Reading a nanobody against VapC, one round at a time

The target is Ribonuclease VapC from Alicyclobacillus, and the sequence shown may be only one domain of it. VapC proteins are the toxin halves of bacterial toxin-antitoxin pairs. Every structure and every outcome below is a computed prediction, and nothing here has been measured.

Target sequence: MSKSVHPSEMWVDSNVLLRLITGDPPKQAEEVAQLAEYLDRGLVSLRVPAIVFAELCWVLESFYGKHPTEIAKVLEQLTEVKGLEIEEKEIVLEALRDFDEQHVDYIDAYIAAKARHSKCPTVLTWNQKHFRRLQVGHVTPGDVLRSGE
Starting nanobody sequence: QVQLQESGGGLVQAGGSLRLSCAASGRTISDLNMGWFRKAPGKEREFVAAIGAFGDRIYYADSVKGRFAFSRDNAKNTVYLQMNSLKPEDTAVYYCVATENLLYRLPLPSGYDYWGQGTQVTVSS

Structure prediction before any mutation:
Amino acid sequence: MSKSVHPSEMWVDSNVLLRLITGDPPKQAEEVAQLAEYLDRGLVSLRVPAIVFAELCWVLESFYGKHPTEIAKVLEQLTEVKGLEIEEKEIVLEALRDFDEQHVDYIDAYIAAKARHSKCPTVLTWNQKHFRRLQVGHVTPGDVLRSGE
Amino acid sequence: QVQLQESGGGLVQAGGSLRLSCAASGRTISDLNMGWFRKAPGKEREFVAAIGAFGDRIYYADSVKGRFAFSRDNAKNTVYLQMNSLKPEDTAVYYCVATENLLYRLPLPSGYDYWGQGTQVTVSS
Repeated sequence: MSKSVHPSEMWVDSNVLLRLITGDPPKQAEEVAQLAEYLDRGLVSLRVPAIVFAELCWVLESFYGKHPTEIAKVLEQLTEVKGLEIEEKEIVLEALRDFDEQHVDYIDAYIAAKARHSKCPTVLTWNQKHFRRLQVGHVTPGDVLRSGE
Repeated sequence: QVQLQESGGGLVQAGGSLRLSCAASGRTISDLNMGWFRKAPGKEREFVAAIGAFGDRIYYADSVKGRFAFSRDNAKNTVYLQMNSLKPEDTAVYYCVATENLLYRLPLPSGYDYWGQGTQVTVSS
């Protein structure tokens, strides 16, 4: 059953969220911050794809020079913004925690989180050190080929 | 719990300078968005300056741009407001403010969770 009145619903790209996070450049950041009032009032609702968090982590670390602890903290706050609908929120939060605490790339943390929440909790990878830190089952392509004999 | 303690207010002649300090406790200022507001008698609270913990961008009210400089010292857990070329119109109680919401940057008082008790700045003509 749907309501006859809808708030404006849109998907949001990473650059809009980046302006909210960084405050740079100031004019765009001011506009996005004022949009937060619309979110709070329920006048607009924004859907955030899970992949956006991978881009945000990369940009904030590689371009803005921020430490994973700082990044995880602000992105966790982003997931709590009223009016933002976070795709795969539980997995995103788990990946952000591991990104901060396990010294791994966000994407590896995300893959590990996906595997842990699935019925097939094993990751095919050559990066055994990272996935060992993430405490998820893992095998190399060589392992698979040898077991096929 | 964040506590904010301002200092550095006082009486100064027009054209003079003062530096306000705000020492924070309970949280590191790298985890806070911080700012300054001021209240003159008969006027509403006025935004002065703000700095976000995550970004490096400092925001100033038009009335103080070029005269005031906001800065922070993470090692001392303190923010500063350097006020130069002071005018009688700058006379007010100055409040240090903070919020744990790292995404809030609007110049509205309602967005800041923590307020200092204020320090009086008086600029004589």

Residues are numbered sequentially along each chain as shown, not by an antibody scheme. The starting design sits on a helical face of the target, beside a loop holding Gly23, Asp24 and Pro25. That face mixes greasy residues such as Ile21, Ala33 and Val74 with charged ones such as Glu37, Asp40 and Glu70.

Three binder loops make the contact. In CDR1, Asp31 forms a salt bridge with target Lys73, while Arg27 lies near that same lysine with a like charge. In CDR2, Phe54 packs against target Ile21, Lys66, Glu70 and Val74, Arg57 pairs with Asp24, and Tyr59 reaches the Gly23 backbone. In CDR3, Leu102, Leu103 and Leu106 cover greasy patches along the helices. This design is the first template, and each round is compared with the template of the moment.

What happens when two CDR2 neighbors change together, Phe54 to Tyr and Gly55 to Ile?
Result: The pair is predicted to be very helpful, and both mutations enter the template. Tyr54 keeps all of Phe54's packing and its backbone hydrogen bond to target Lys66. Position 55, which had no steady contact, now packs on target Thr22 and Tyr64. Asp31's salt bridge with Lys73 is lost, as are two contacts made by Arg57 and Tyr59. The added greasy surface of Ile55 probably contributes, but the two mutations are not separated.

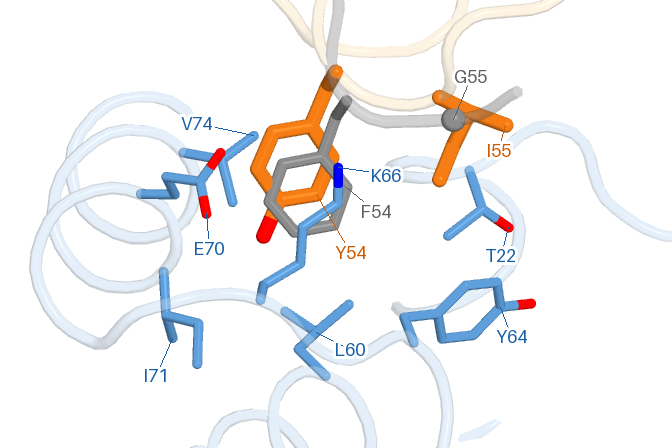
Phe54 to Tyr and Gly55 to Ile near target Thr22, Tyr64, Lys66, Glu70 and Val74, with the old side chains gray, the new ones orange and the target's residues blue. Throughout, dashed lines are the polar contacts of just the one model drawn; some don't hold up in repeat predictions, and the text doesn't count them.

Tyr104, in CDR3, lies over target Ala29, Val32 and Ala33. Does it need its hydroxyl, or will Tyr104 to Phe do as well?
Result: The mutation is predicted to be harmless, neither clearly better nor worse, and the template keeps Tyr104. Phe104 holds the backbone hydrogen bonding with target Leu20 and still packs on Thr22, Gly23, Ala29 and Val32, losing only Ala33. The aromatic ring, present in both, seems to do most of the work.

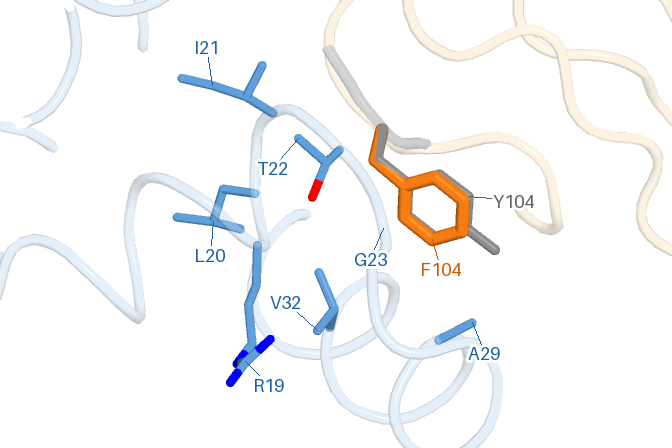
Tyr104 to Phe near target Leu20, Thr22, Gly23, Ala29 and Val32.

Further along CDR3, what do Arg105 to Gly and Leu108 to Trp do together?
Result: This double mutant is a far poorer predicted binder, and neither mutation is kept. Arg105 packs on target Ala36 and forms a salt bridge with Asp40; Gly105 has no side chain to do either. Trp108 stays on Ala33 and bonds to its backbone, but no longer packs on Glu37. Tyr104 also loses its packing on Ala29, Val32 and Ala33. The missing charge opposite Asp40 is a likely part of the cost, though Trp108 may share it.

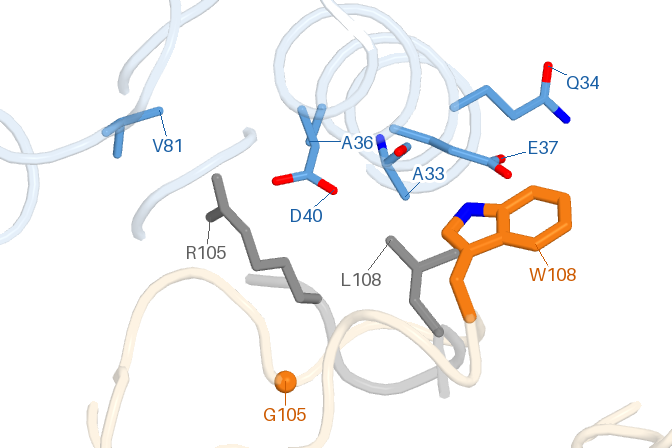
Arg105 to Gly and Leu108 to Trp near target Ala33, Ala36, Glu37 and Asp40.

Could a smaller greasy residue serve in CDR2? This round joins Tyr54 to Leu with Leu108 to Trp.
Result: Together they are predicted to be very harmful, so the template is unchanged. Leu54 keeps the backbone hydrogen bond to target Lys66 and packs on Lys66 and Val74, but gives up Ile21 and Glu70. Trp108 packs on Glu30, Ala33 and Gln34 instead of Ala33 and Glu37, and Tyr104 again loses part of its packing. Leucine may simply be too small to cover what tyrosine covers, but the blame cannot be divided between the two positions.

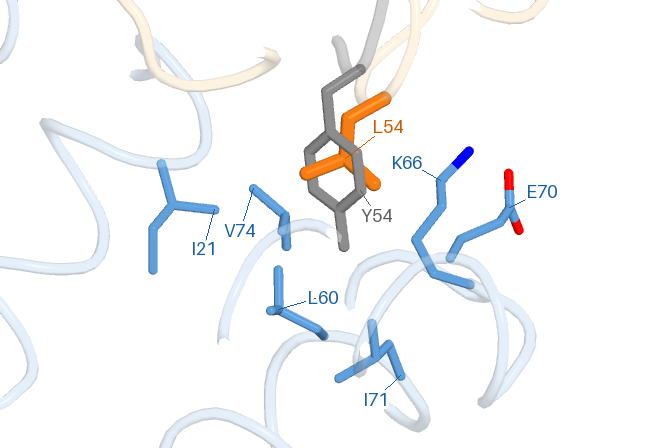
Tyr54 to Leu near target Ile21, Lys66, Glu70 and Val74.

How does the CDR3 tip take polar side chains, with Leu102 to Glu and Leu103 to Asn?
Result: Much poorer predicted binding follows, and both leucines stay. In the template, Leu103 packs on target Ile21, Gln77 and Leu78, while Leu102 offers a backbone hydrogen bond to Gln77. For the variant, the predicted placement is too uncertain to read contacts from. A plausible reason is that a charged and a polar side chain suit this greasy patch badly, but which one matters more is unknown.

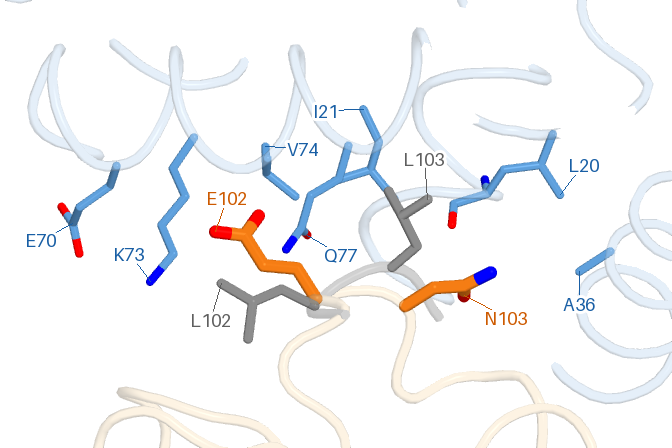
Leu102 to Glu and Leu103 to Asn, laid onto the earlier design's pose, near target Ile21, Lys73, Val74 and Gln77.

Next door, Asn101 makes only slight contact with target Gln77. What does Asn101 to Thr change?
Result: Hardly anything; the mutation is predicted to be harmless, and Asn101 remains. Thr101 gains a hydrogen bond to Gln77, and Leu102 adds packing on Val74 and Gln77. These extra contacts bring no clear predicted gain, and the contacts do not show why.

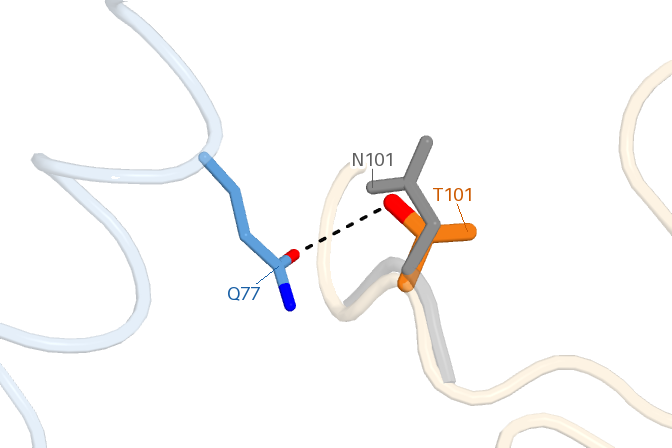
Asn101 to Thr near target Gln77.

What if position 103 turns aromatic and position 110 turns acidic, through Leu103 to Tyr and Ser110 to Asp?
Result: The pair is a far poorer predicted binder and is set aside. Leu103 had its packing on target Ile21, Gln77 and Leu78, and Ser110 only grazed Glu37. The model gives no dependable position for either new side chain. One possible factor is the new negative charge of Asp110 near the like charge of Glu37; the larger Tyr103 may matter as much or more.

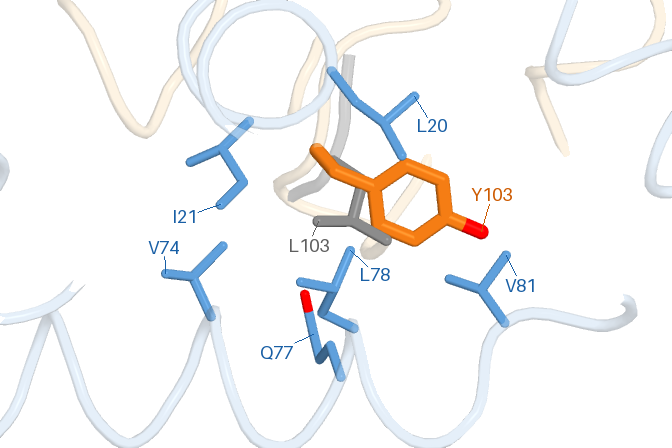
Leu103 to Tyr near target Ile21, Val74, Gln77 and Leu78.

Back at position 104, can a small greasy side chain replace the ring, as in Tyr104 to Val?
Result: It is predicted to be very harmful, and Tyr104 stays. The backbone hydrogen bonding with target Leu20 survives, but Val104 packs only on Gly23, leaving Thr22, Ala29, Val32 and Ala33. Tyr59 and Leu102 pick up contacts elsewhere, without rescuing the design. Since this mutation stands alone, the loss belongs to position 104, and the likely reason is that valine is too small and lacks the ring.

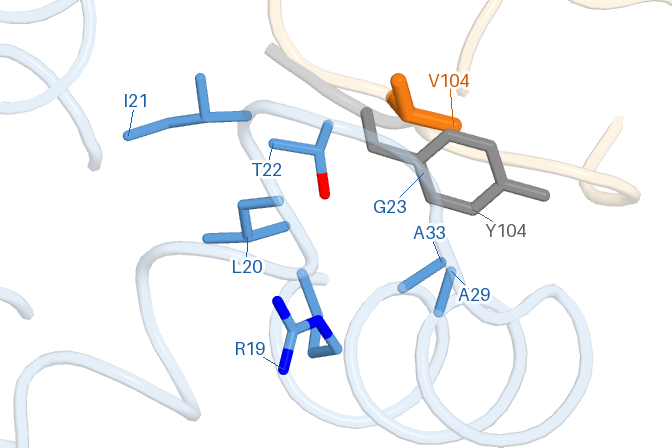
Tyr104 to Val near target Leu20, Thr22, Gly23, Ala29 and Ala33.

Target Glu37 lies beside Leu108. Does a positive charge there pay, when Leu108 to Arg comes with Glu100 to Asn?
Result: No; the double mutant is a far poorer predicted binder, and the template stands. Arg108 does form a salt bridge with Glu37, but it loses the packing on Ala33. Asn100 keeps the backbone hydrogen bond to target Gln77 that Glu100 made. Losing greasy contact with Ala33 may outweigh the new charge pairing, though a contribution from Asn100 cannot be excluded.

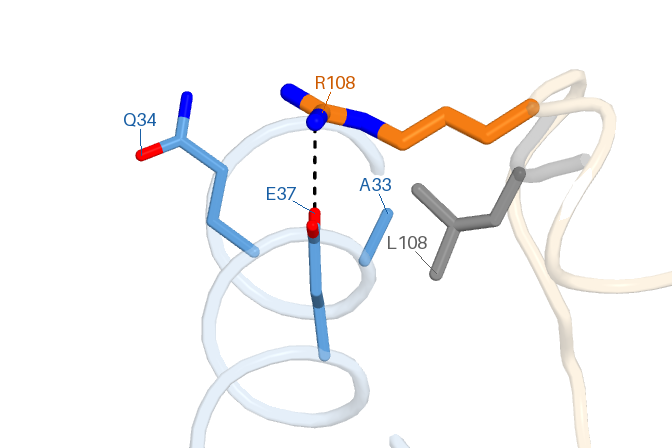
Leu108 to Arg near target Ala33, Gln34 and Glu37.

What follows from two mutations at the fringe of CDR3, Asn101 to Lys and Ser110 to Gly?
Result: Predicted binding is poorer, plainly but not drastically, and neither mutation is adopted. Lys101 touches target Gln77 as lightly as Asn101 did, and Gly110 gives up the slight contact with Glu37. Leu102 even gains packing on Val74 and Gln77. The contacts do not account for the drop, nor do they say which mutation causes it.

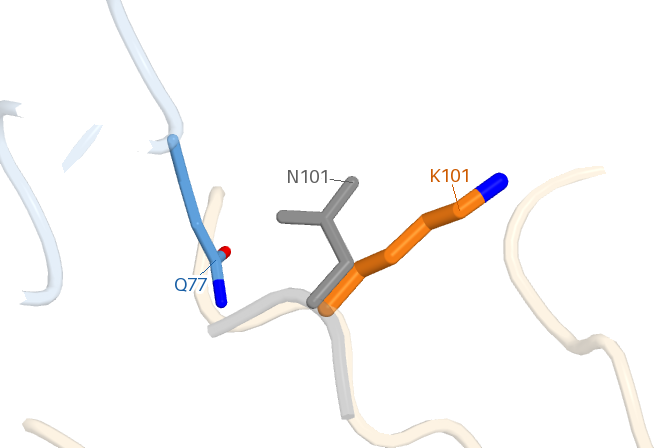
Asn101 to Lys near target Gln77.

In CDR1, Arg27 sits near target Lys73, positive facing positive. Does Arg27 to Gln ease anything?
Result: The mutation is predicted to be harmless, with no clear gain, so Arg27 is retained. Gln27 removes the like charge and makes no steady contact of its own. The repulsion in the template was probably weak.

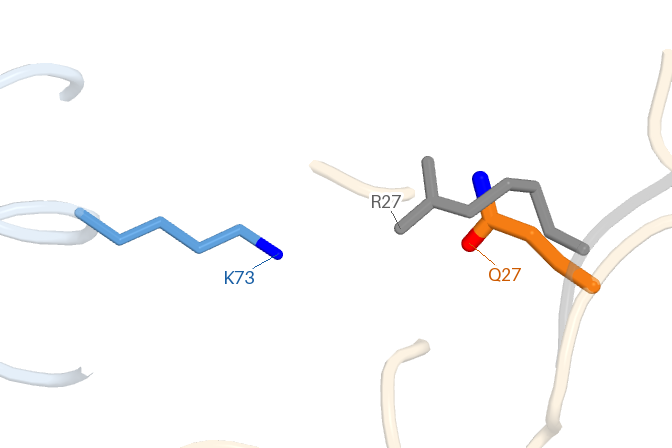
Arg27 to Gln near target Lys73.

Two arginines now become aromatic at once: Arg57 to Tyr and Arg105 to Phe. Can rings stand in for charges?
Result: The pair is predicted to be very harmful, and both arginines stay. In the template, Arg57 forms a salt bridge with target Asp24, and Arg105 forms one with Asp40 while packing on Ala36. The variant's placement is too unsure to list new contacts. Neither tyrosine nor phenylalanine carries a positive charge to meet these aspartates, which probably matters, but this round cannot apportion the loss.

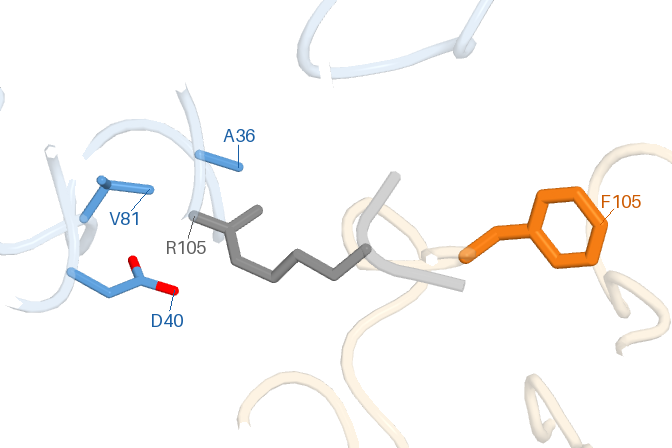
Arg105 to Phe, laid onto the earlier design's pose, near target Ala36, Asp40 and Val81.

What does Arg57 to Tyr do by itself?
Result: Alone, it is still a far poorer predicted binder, and the template keeps Arg57. Its salt bridge with target Asp24 has no counterpart that the model places reliably. Tyrosine's lack of positive charge is the likeliest reason. Position 57 therefore matters in its own right, while the effect of Phe105 remains unknown.

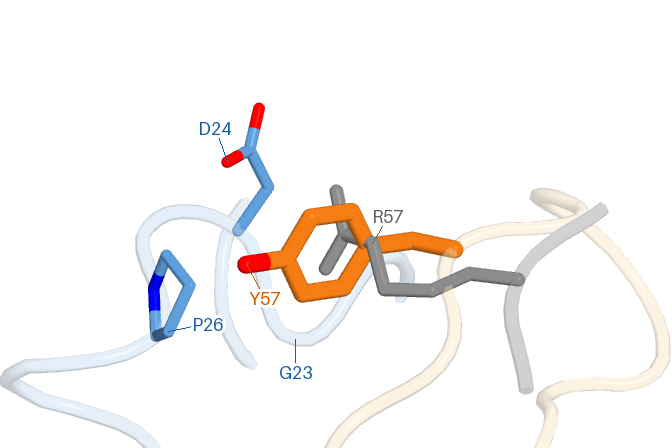
Arg57 to Tyr near target Gly23, Asp24 and Pro26.

Position 52, in CDR2, has no steady contact with the target. Can Gly52 to Ser matter at all?
Result: Yes; it is a better predicted binder, by a clear margin, and Ser52 joins the template. Neither glycine nor serine touches the target steadily, so the contacts leave the gain unexplained. Serine may make the loop less flexible than glycine does, but that is only a guess.

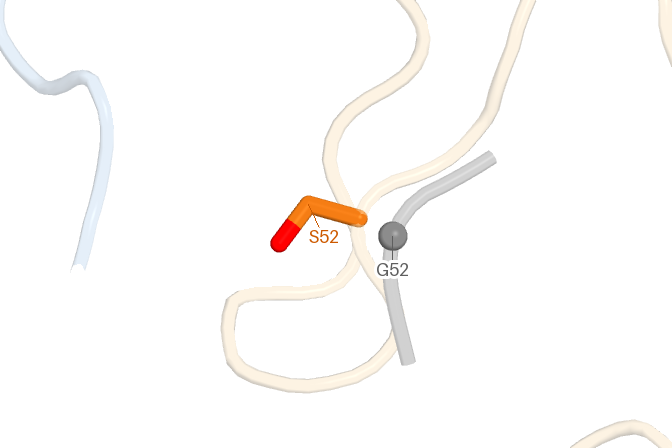
Gly52 to Ser, with no target residue close enough to be drawn.

Arg105 to Lys keeps the positive charge. Is that enough?
Result: It is not; the mutation is predicted to be very harmful, and Arg105 stays. Lys105 still packs on target Ala36, adds Glu37, and forms salt bridges with both Glu37 and Asp40. Elsewhere, the backbone hydrogen bonds from Glu100 and Leu102 to Gln77 disappear, and Leu103 shifts from Ile21 toward Leu20. Charge alone evidently does not satisfy this position, and the disturbed neighbors may be part of the reason.

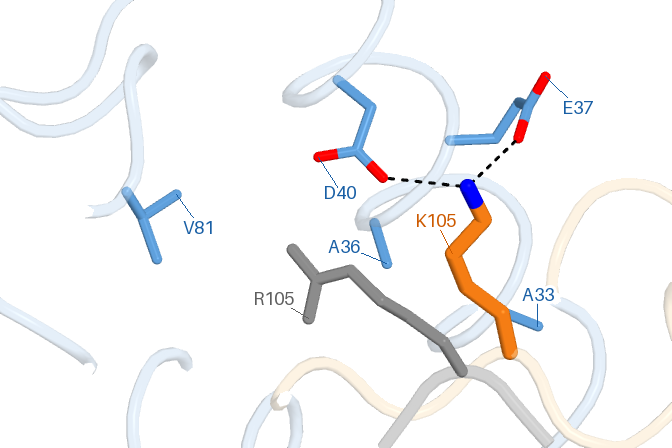
Arg105 to Lys near target Ala33, Ala36, Glu37 and Asp40.

The best design overall is the last template, which carries Phe54 to Tyr, Gly55 to Ile and Gly52 to Ser. It is a far better predicted binder than the starting design, and its predicted interface is confident. In it, Tyr54 also bonds to the backbone of target Glu70.

Final nanobody sequence: QVQLQESGGGLVQAGGSLRLSCAASGRTISDLNMGWFRKAPGKEREFVAAISAYIDRIYYADSVKGRFAFSRDNAKNTVYLQMNSLKPEDTAVYYCVATENLLYRLPLPSGYDYWGQGTQVTVSS

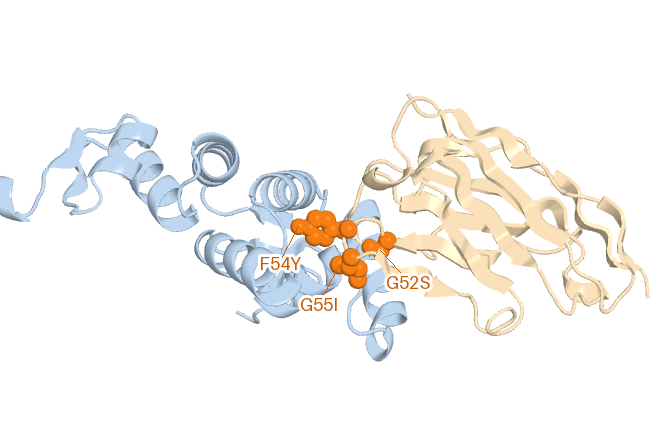
The whole final complex, with the target pale blue, the binder pale orange and the side chains that differ from the start shown as orange spheres.

What, then, does this target want from a binder? The predictions favor an aromatic residue at 104, over target Thr22, Ala29 and Val32: phenylalanine serves about as well as tyrosine, and valine does not. They favor arginine at 57, facing Asp24, and arginine at 105, facing Asp40, where even lysine falls short. In CDR2, Tyr54 with Ile55 is the favored pairing, though their shares are unknown, and leucine at 54 is doubtful because it was seen only alongside Trp108. Serine at 52 is favored without a clear reason.

At the CDR3 tip, the predictions favor keeping Leu102 and Leu103 on the greasy patch around Ile21 and Leu78. Leu108 also looks worth keeping beside Ala33 and Glu37, since tryptophan and arginine there appear only in poorer designs, always with a partner mutation. Positions 27 and 101 tolerate some change: glutamine at 27 and threonine at 101 cost nothing clear. What to avoid, on these predictions, is removing the arginines, shrinking the ring at 104, or trading the tip's leucines for polar residues. New contacts alone are no guarantee, as Lys105 shows.